Shaping an antibody Fv against an excisionase

A surface that mixes charged side chains, exposed backbone and nonpolar patches poses a difficult chemical problem. A binder must cover the nonpolar parts closely while giving the polar groups it buries partners as good as the water they lose. The site considered here, on an excisionase from Hyphomicrobiales, spreads such a mixture across helices, strands and loops. All structures and outcomes described here are computed predictions, and none is an experimental measurement.

Target sequence: MNTVQNDAVAYSVADAARVSGMGRSTVYNAISAGELKARKLGKRTVVLRTDLEEWLAGAPIYSAETKADCPANRAA

Starting Fv: VH: QVQLVQSGAEVKKPGSSVKVSCKASGGSFSNHAYGWVRQAPGQGLEWMGVINLVIDKTDYPQRFQGRVTITADESTATAYMELRSLRSDDTAVYYCARAIEGPRSGGALEYWGQGTLVTVSS VL: DIQMTQSPSSLSASVGDRVTITCRASDMIRNYLNWYQHKPGEAPKLLIYSASRLHTGVPSRFSGSGSGTDFTLTINNLQPEDFATYYCQQHINMKSSFGGGTKVEIK

A model of the two together, with the target as the first chain:
């Protein structure tokens, strides 16, 4: 697979999914939920590298304490 | 300066349709999501749906699925909400609003139109 | 469908009071919760987004906290202009919904 260079300034949604290791639908859902910033440039939807990195850095860090404190565990 | 200017008040008969316009100025129209919210007399705020122009997607809550259509015209920078098969309990003030920009902003509605009163009566 | 239960439905308070409004989601929404102020004859106004982020121009006497399913809006040192109805809104998955509102009235 010849892929988009990891030092690209911006990605398509498909390439953002590939370089982040996420599914395309996961990226679209994150955009529609306001978690991941995306932009419309002309007719294209793009995700800036810095916005993608910020989104990934904000993901919860898994641990036994983090899982025990997860609101879903308390709500259930 | 972001402004959302809505079309004027309407009086409609039951069974008819209404289409409310929301003209946006002061920014890039296609780089935003636009939500629609209504408030019936004596009631709280009710979500009606959204058009996300960044990704060209719409979404509607289940209760409005099939009755509401949200569209946009990029050439006039105008979003539209059409509600069909009107009933008397659709009498409300209808608002358009533009979602805030930024990561983890979560669809919060930052700029609001002035509201459009739609009265449905026999 | 995520239901938002807001309490109390109304409260009476005096200028200078500290008031607390709660909002509970029927399912996990992380911190994707927004707070609005609404006065009759005006459009709603965004106060707090992402549970705790103060929107530009909103006085610092407003604060938000919580995550997951339980959220709180606090107004410290209540002012005459703060008598209004307050709504929470969840925004996960484009299928947003509002709480029933809390009317803050002058005592």
């Amino acid at each position: 697979m010849n892929t988009v260079q990891n030092d690209a300034v911006a990605y398509s949604v498909a390439d953002a999914a590939r370089v982040s290791g996420m599914g395309r639908s996961t990226v679209y859902n994150a955009i529609s939920a306001g978690e991941l910033k995306a932009r419309k440039l002309g007719k294209r939807t793009v995700v800036l590298r810095t916005d993608l990195e910020e989104w990934l850095a904000g993901a919860p860090i898994y641990s036994a304490e983090t899982k025990a404190d997860c609101p879903a565990n308390r709500a259930a | 300066q972001v402004q959302l200017v809505q079309s004027g008040a309407e009086v409609k008969k039951p069974g008819s349709s209404v289409k409310v316009s929301c003209k946006a100025s002061g920014g890039s129209f296609s780089n935003h999501a636009y939500g629609w919210v209504r408030q019936a007399p004596g009631q709280g705020l009710e979500w009606m749906g959204v058009i996300n122009l960044v990704i060209d997607k719409t979404d509607y809550p289940q209760r409005f699925q099939g009755r509401v259509t949200i569209t946009a015209d990029e050439s006039t920078a105008t979003a539209y909400m059409e509600l069909r098969s009107l009933r008397s309990d659709d009498t409300a003030v209808y608002y358009c609003a533009r979602a805030i920009e930024g990561p983890r902003s979560g669809g919060a509605l930052e700029y609001w139109g002035q509201g459009t009163l739609v009265t449905v009566s026999s | 469908d995520i239901q938002m239960t807001q309490s109390p439905s109304s409260l009476s308070a005096s200028v200078g009071d500290r008031v607390t409004i709660t909002c509970r989601a029927s399912d996990m929404i992380r911190n994707y919760l927004n707070w609005y102020q609404h006065k009759p004859g005006e459009a709603p106004k965004l106060l707090i987004y992402s549970a705790s982020r103060l929107h530009t121009g909103v006085p610092s006497r407003f604060s938000g906290s919580g995550s997951g399913t339980d959220f709180t809006l606090t107004i410290n040192n209540l002012q005459p202009e703060d008598f209004a109805t307050y709504y929470c809104q969840q925004h996960i998955n484009m299928k947003s919904s509002f709480g029933g509102g809390t009317k803050v009235e002058i005592k």

Residues are numbered sequentially along each chain, with no antibody numbering scheme. Binder residues carry the label VH or VL, and each candidate is compared with the parent, the best design up to that point.

In the starting model, CDR-H1 and CDR-H2 meet the target around K40, which forms a salt bridge with VH D56. CDR-H3 hydrogen bonds to the backbone of target G34 and E35, while VL contacts target E35 and S32.

The first candidate is VH N31E, in CDR-H1, where the asparagine lies against target K40 and hydrogen bonds to its backbone. Predicted binding is reduced, and the parent stays. No reliable pose emerges, so the new contacts are unknown. A glutamate near a lysine looks attractive, but it is longer than asparagine and lacks the amide donor, which may cost it the backbone bond.

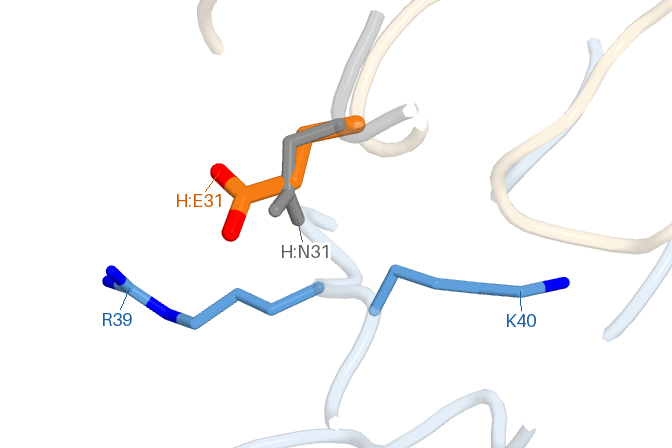
VH N31E beside target R39 and K40, with the old side chain in gray, the new one in orange and target residues in blue. Throughout, dashed lines are the polar contacts of just the one model drawn; the description keeps to bonds found in a majority of the models.

VL N93K changes a CDR-L3 asparagine that only grazes target A33. Predicted binding is essentially unchanged, and the mutation is not kept. The modelled complex is too uncertain to show where the lysine goes, though the asparagine probably had little to contribute.

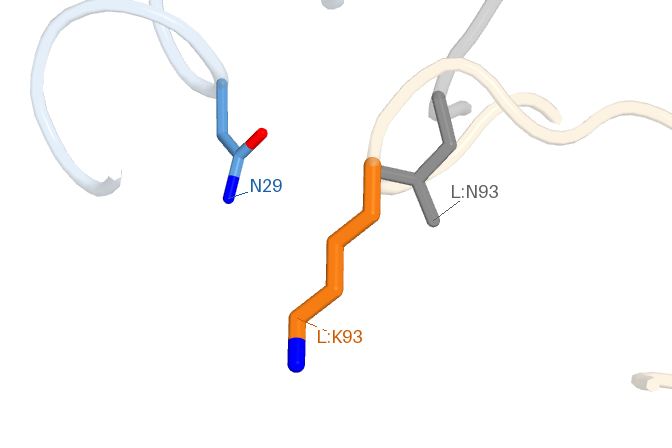
VL N93K shown with target N29.

In CDR-H2, VH V54D replaces a valine that rests against target A38 and R39 and hydrogen bonds through its backbone to target T45. This candidate ranks worse and is dropped. It has no dependable pose, but a likely explanation is that aspartate must shed water to enter a spot better suited to a nonpolar side chain, a cost that the nearby arginine does not repay.

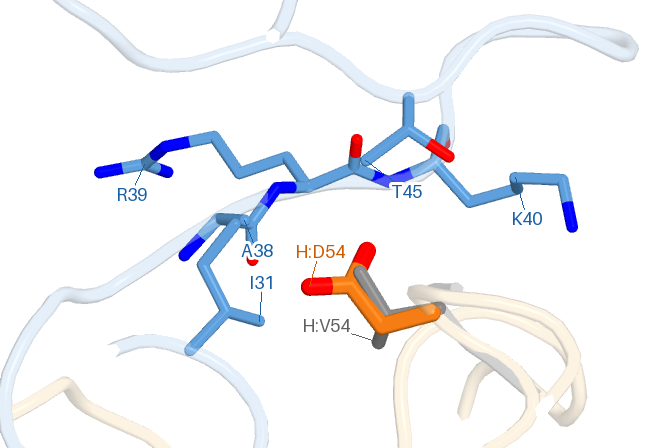
VH V54D laid onto the parent's pose, with target I31, A38, R39, K40 and T45.

The next candidate is VH S105R/VL Y32L. The CDR-H3 serine shares a backbone hydrogen bond with target G34, and the CDR-L1 tyrosine both touches and hydrogen bonds to target E35. The pair ranks about level with the parent and is not carried forward. Arginine preserves the backbone bond, leucine still touches E35 but cannot hydrogen bond to it, and VL H91 gains contact with target A33. Losses and gains may cancel, although the separate effects are unknown.

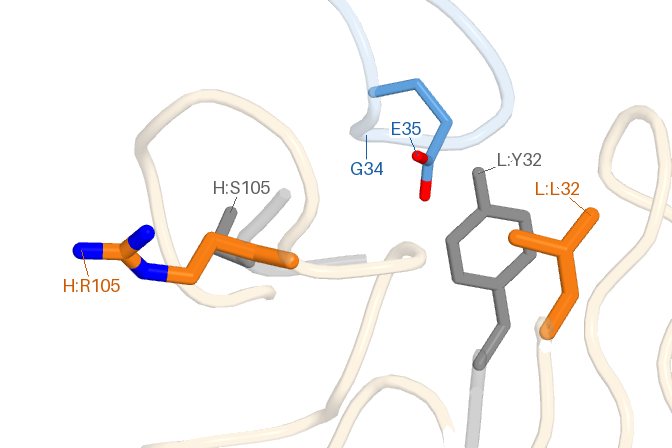
VH S105R/VL Y32L with target G34 and E35.

VH E101N alters a CDR-H3 glutamate that makes only glancing contact with target K37. The mutation is computed to be favorable, and this candidate becomes the parent. Asparagine settles against K37 and hydrogen bonds to the backbone of target A38. Elsewhere, VH P103 now meets K37, and VL H91 bonds to the backbone of target S32. The shorter, neutral amide probably supplies a donor that the carboxylate lacked and lets the loop sit closer.

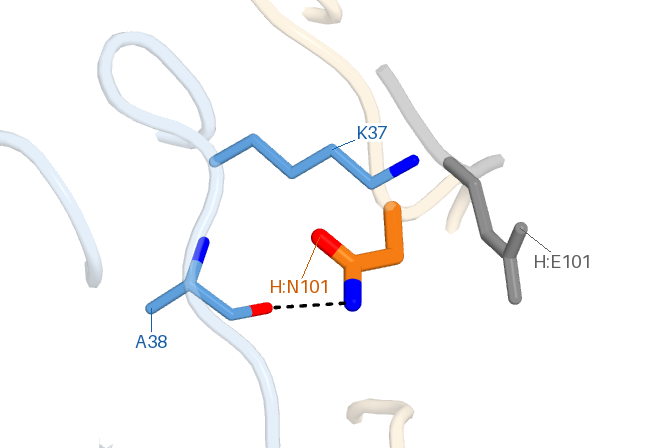
VH E101N with target K37 and A38.

VH L53D/VH G102D/VL D27Q alters three loops at once. VH L53 hydrogen bonds through its backbone to target K40, VH G102 lightly brushes target G34 and K37, and VL D27 has no consistent contact. Predicted binding is much weaker, so the parent stands. Without a trustworthy pose, the cause cannot be assigned. Either aspartate could bury a charge, and replacing glycine could also crowd or distort CDR-H3.

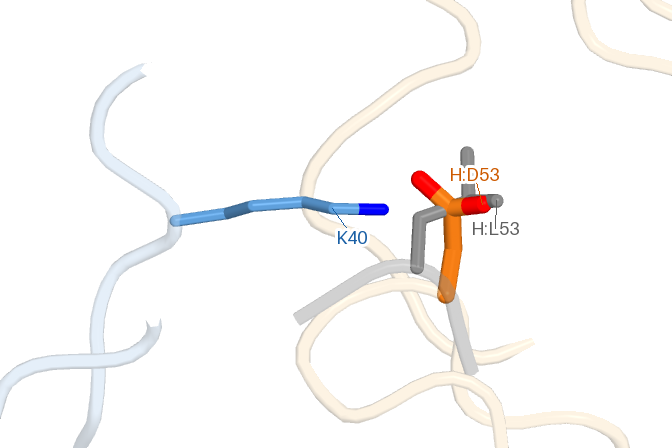
VH L53D with target K40.

VH I55F/P103Y introduces two aromatic rings. In the parent, the isoleucine lies against target Y28 and I31, and the proline against target K37 and E54. The candidate ranks far worse and is discarded. Its placement on the target is uncertain. The rings may be too large for these spaces, or CDR-H3 may need the rigidity of proline, and either mutation could be responsible.

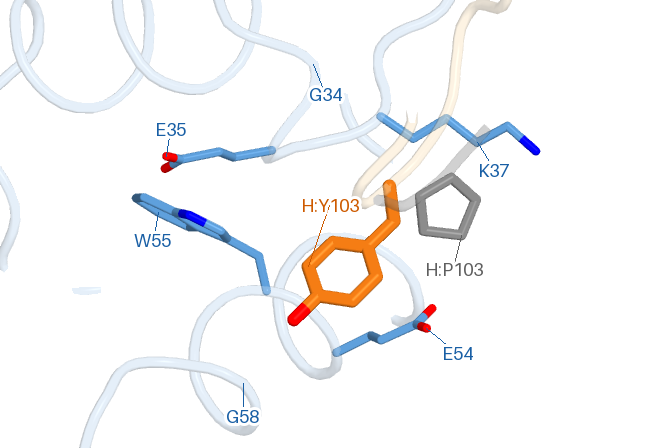
VH P103Y with target G34, E35, K37, E54, W55 and G58.

Next comes VH V54I/VH R104F/VL N93E. The valine still contacts target A38, R39 and T45, the arginine pairs its backbone with that of target G34 and E35, and the asparagine now rests on target N29. Predicted binding is improved, and all three mutations pass into the new parent.

Isoleucine keeps the valine's contacts, while the glutamate has no stable partner. Phenylalanine retains the backbone bonds and adds side-chain contact with target E35, W55 and G58. Covering this patch with a flat, nonpolar ring is a plausible source of the gain, but no candidate tests that mutation alone.

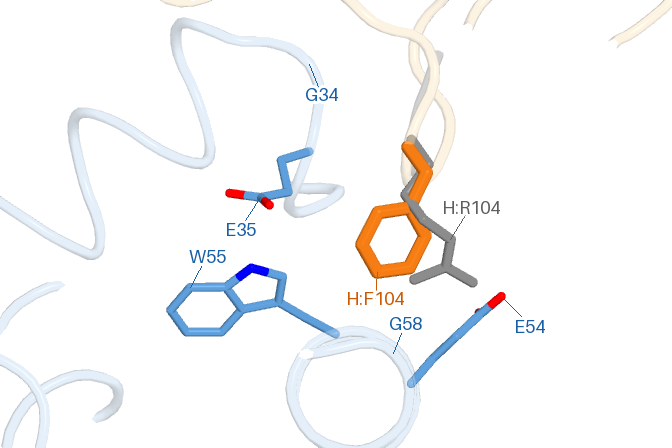
VH R104F with target G34, E35, E54, W55 and G58.

VH N101E restores the starting glutamate in place of the asparagine that contacts target K37 and the A38 backbone. The reversal is computed to be unfavorable, and asparagine stays. Glutamate again only skims K37, and the bond to A38 disappears. Contacts also lapse between VH I55 and target S32, VH P103 and target K37, and VL H91 and target A33. This suggests that the asparagine helps seat the wider interface.

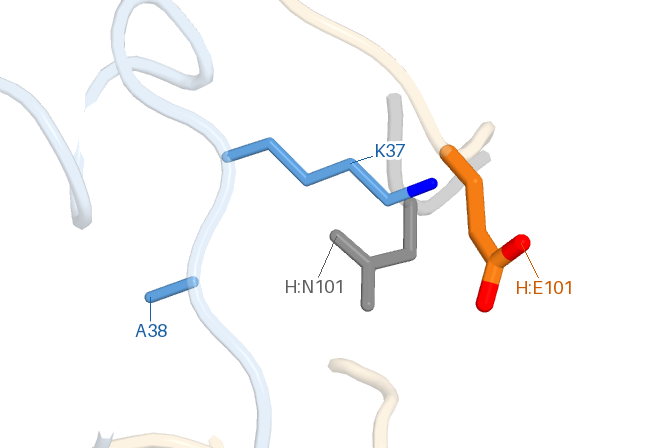
VH N101E with target K37 and A38.

In CDR-L1, VL R30Q/N31V replaces an arginine that forms a salt bridge with target E35 and leans on target P60, along with an asparagine that has no lasting contact. Predicted binding is weaker, and neither mutation is kept. Glutamine only grazes target P60 and Y62, and valine finds no steady partner. The lost salt bridge is the likeliest cause, though valine could also affect the loop's shape.

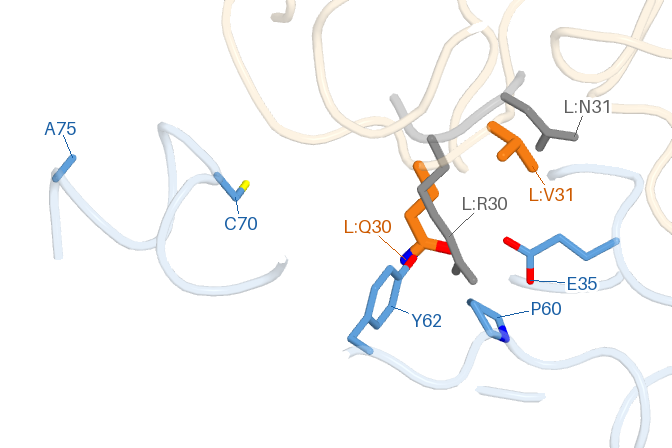
VL R30Q/N31V with target E35, P60, Y62, C70 and A75.

VL R53E reverses the charge of a CDR-L2 residue that has no persistent contact with the target. The ranking is about the same, so the parent is retained. The glutamate does not engage the target either, and although VL E93 gains a hydrogen bond to target N29, no clear benefit follows. Charge at VL position 53 appears to matter little.

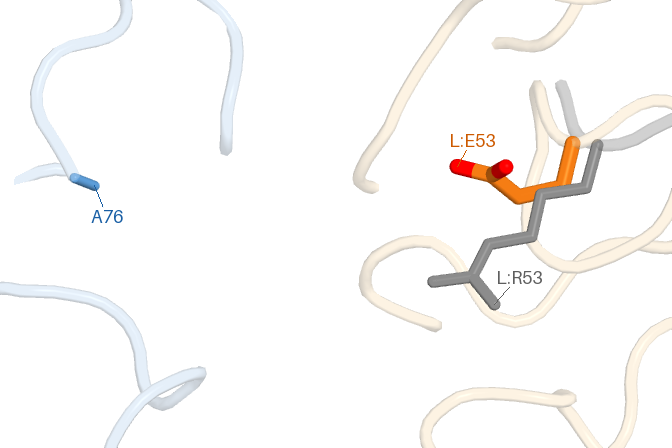
VL R53E with target A76.

VH N101D puts a carboxylate of nearly identical size in place of the amide that touches target K37 and bonds to the A38 backbone. It ranks worse and is set aside. Aspartate forms a salt bridge with K37 but loses the backbone bond. Since both acidic residues trail asparagine, length alone is an unlikely explanation. The position seems to need a hydrogen bond donor more than a charge complementary to the lysine.

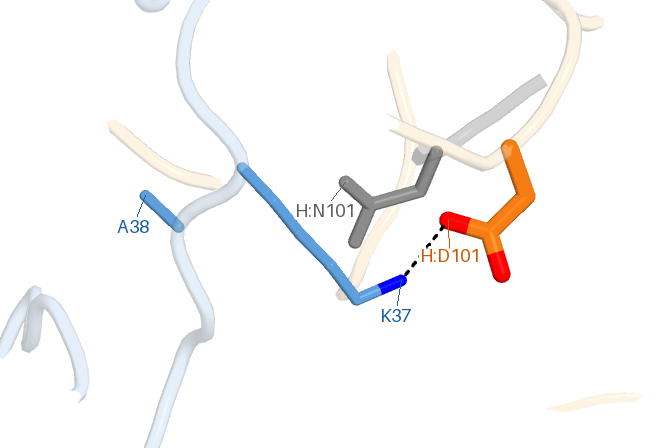
VH N101D with target K37 and A38.

VL R30K exchanges one basic residue for another where arginine pairs with target E35 and touches P60. Predicted binding is stronger, making this candidate the parent. Lysine keeps the salt bridge and gives up the P60 contact. Together with the glutamine result, this suggests that positive charge is the useful feature, but the contacts do not explain why lysine outranks arginine.

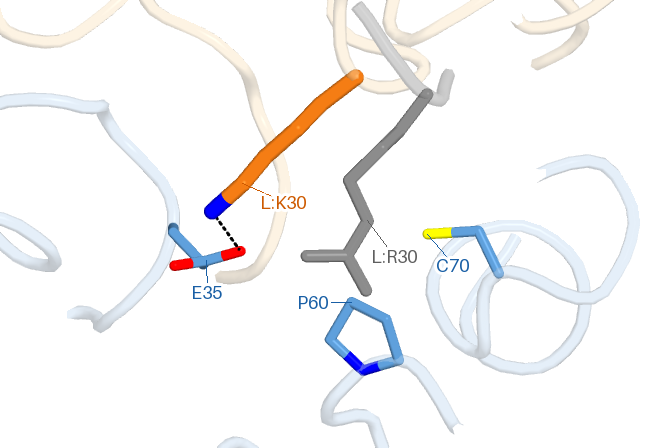
VL R30K with target E35, P60 and C70.

VH N31K revisits the asparagine that lies on target K40 and bonds to its backbone. Predicted binding is sharply reduced, and the asparagine is retained. No reliable pose is available, though repulsion from target R39 and K40 is plausible. Because glutamate also ranks worse here, in an earlier parent, the position probably favors a compact, neutral amide over either charge.

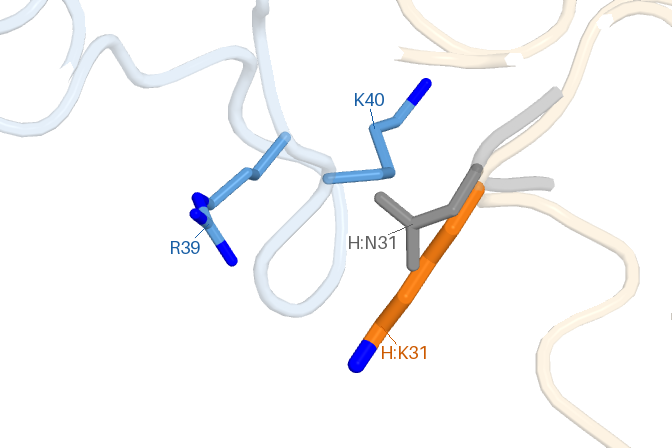
VH N31K with target R39 and K40.

VH H32Y/S105T changes a CDR-H1 histidine with no regular target contact and the serine that hydrogen bonds to the backbone of target G34. The pair is computed to be favorable, and both mutations are kept. Threonine makes the same bonds as serine, and tyrosine has no regular contact either, so the contacts leave the gain unexplained. Either residue might help hold its loop in a suitable shape.

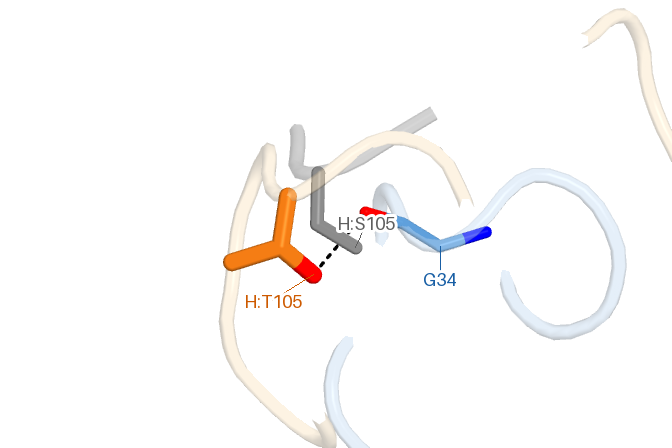
VH S105T with target G34.

This candidate is the best overall. It carries VH H32Y/V54I/E101N/R104F/S105T and VL R30K/N93E, ranks far better than the starting Fv, and has a confidently predicted interface.

Final Fv: VH: QVQLVQSGAEVKKPGSSVKVSCKASGGSFSNYAYGWVRQAPGQGLEWMGVINLIIDKTDYPQRFQGRVTITADESTATAYMELRSLRSDDTAVYYCARAINGPFTGGALEYWGQGTLVTVSS VL: DIQMTQSPSSLSASVGDRVTITCRASDMIKNYLNWYQHKPGEAPKLLIYSASRLHTGVPSRFSGSGSGTDFTLTINNLQPEDFATYYCQQHIEMKSSFGGGTKVEIK

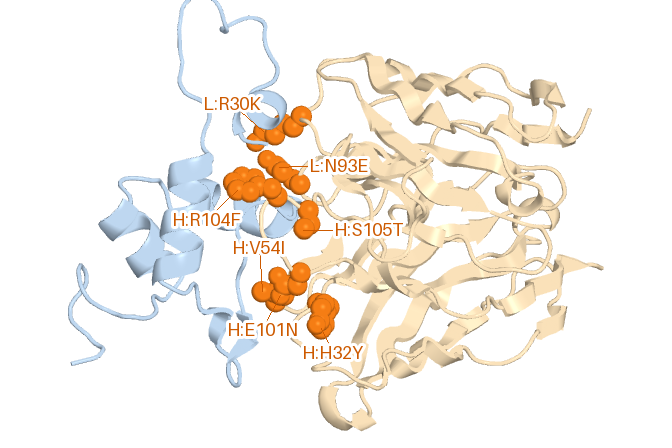
The whole final complex, with the target in pale blue, the binder in pale orange and side chains that differ from the start as orange spheres.

Against this target, the predictions favor a binder that satisfies exposed backbone. Asparagine is preferred at VH 31 and VH 101, where it bonds to the backbone of target K40 and A38, respectively. The main chain of VH 104 to 106 holds the target loop at G34 and E35, and serine, threonine and arginine at VH 105 all preserve the bond to G34.

Around these bonds, the favored designs place a branched nonpolar residue at VH 54 against target A38 and R39, isoleucine at VH 55 against target Y28, I31 and S32, and proline at VH 103. Phenylalanine at VH 104 reaches target W55 and G58, although its support comes from a combined change. A positive side chain at VL 30, preferably lysine, pairs with target E35. The salt bridge from VH D56 to target K40 is also present in the final model but is never tested.

The predictions argue against charged residues at VH 31, acids at VH 54 or VH 101, and probably the loss of positive charge at VL 30. They also disfavor the combinations that put aspartates at VH 53 and 102 or aromatic rings at VH 55 and 103. A nearby target lysine or arginine is not reason enough to add an acid, since a neutral side chain that fits the surface or bonds to the backbone repeatedly ranks better here.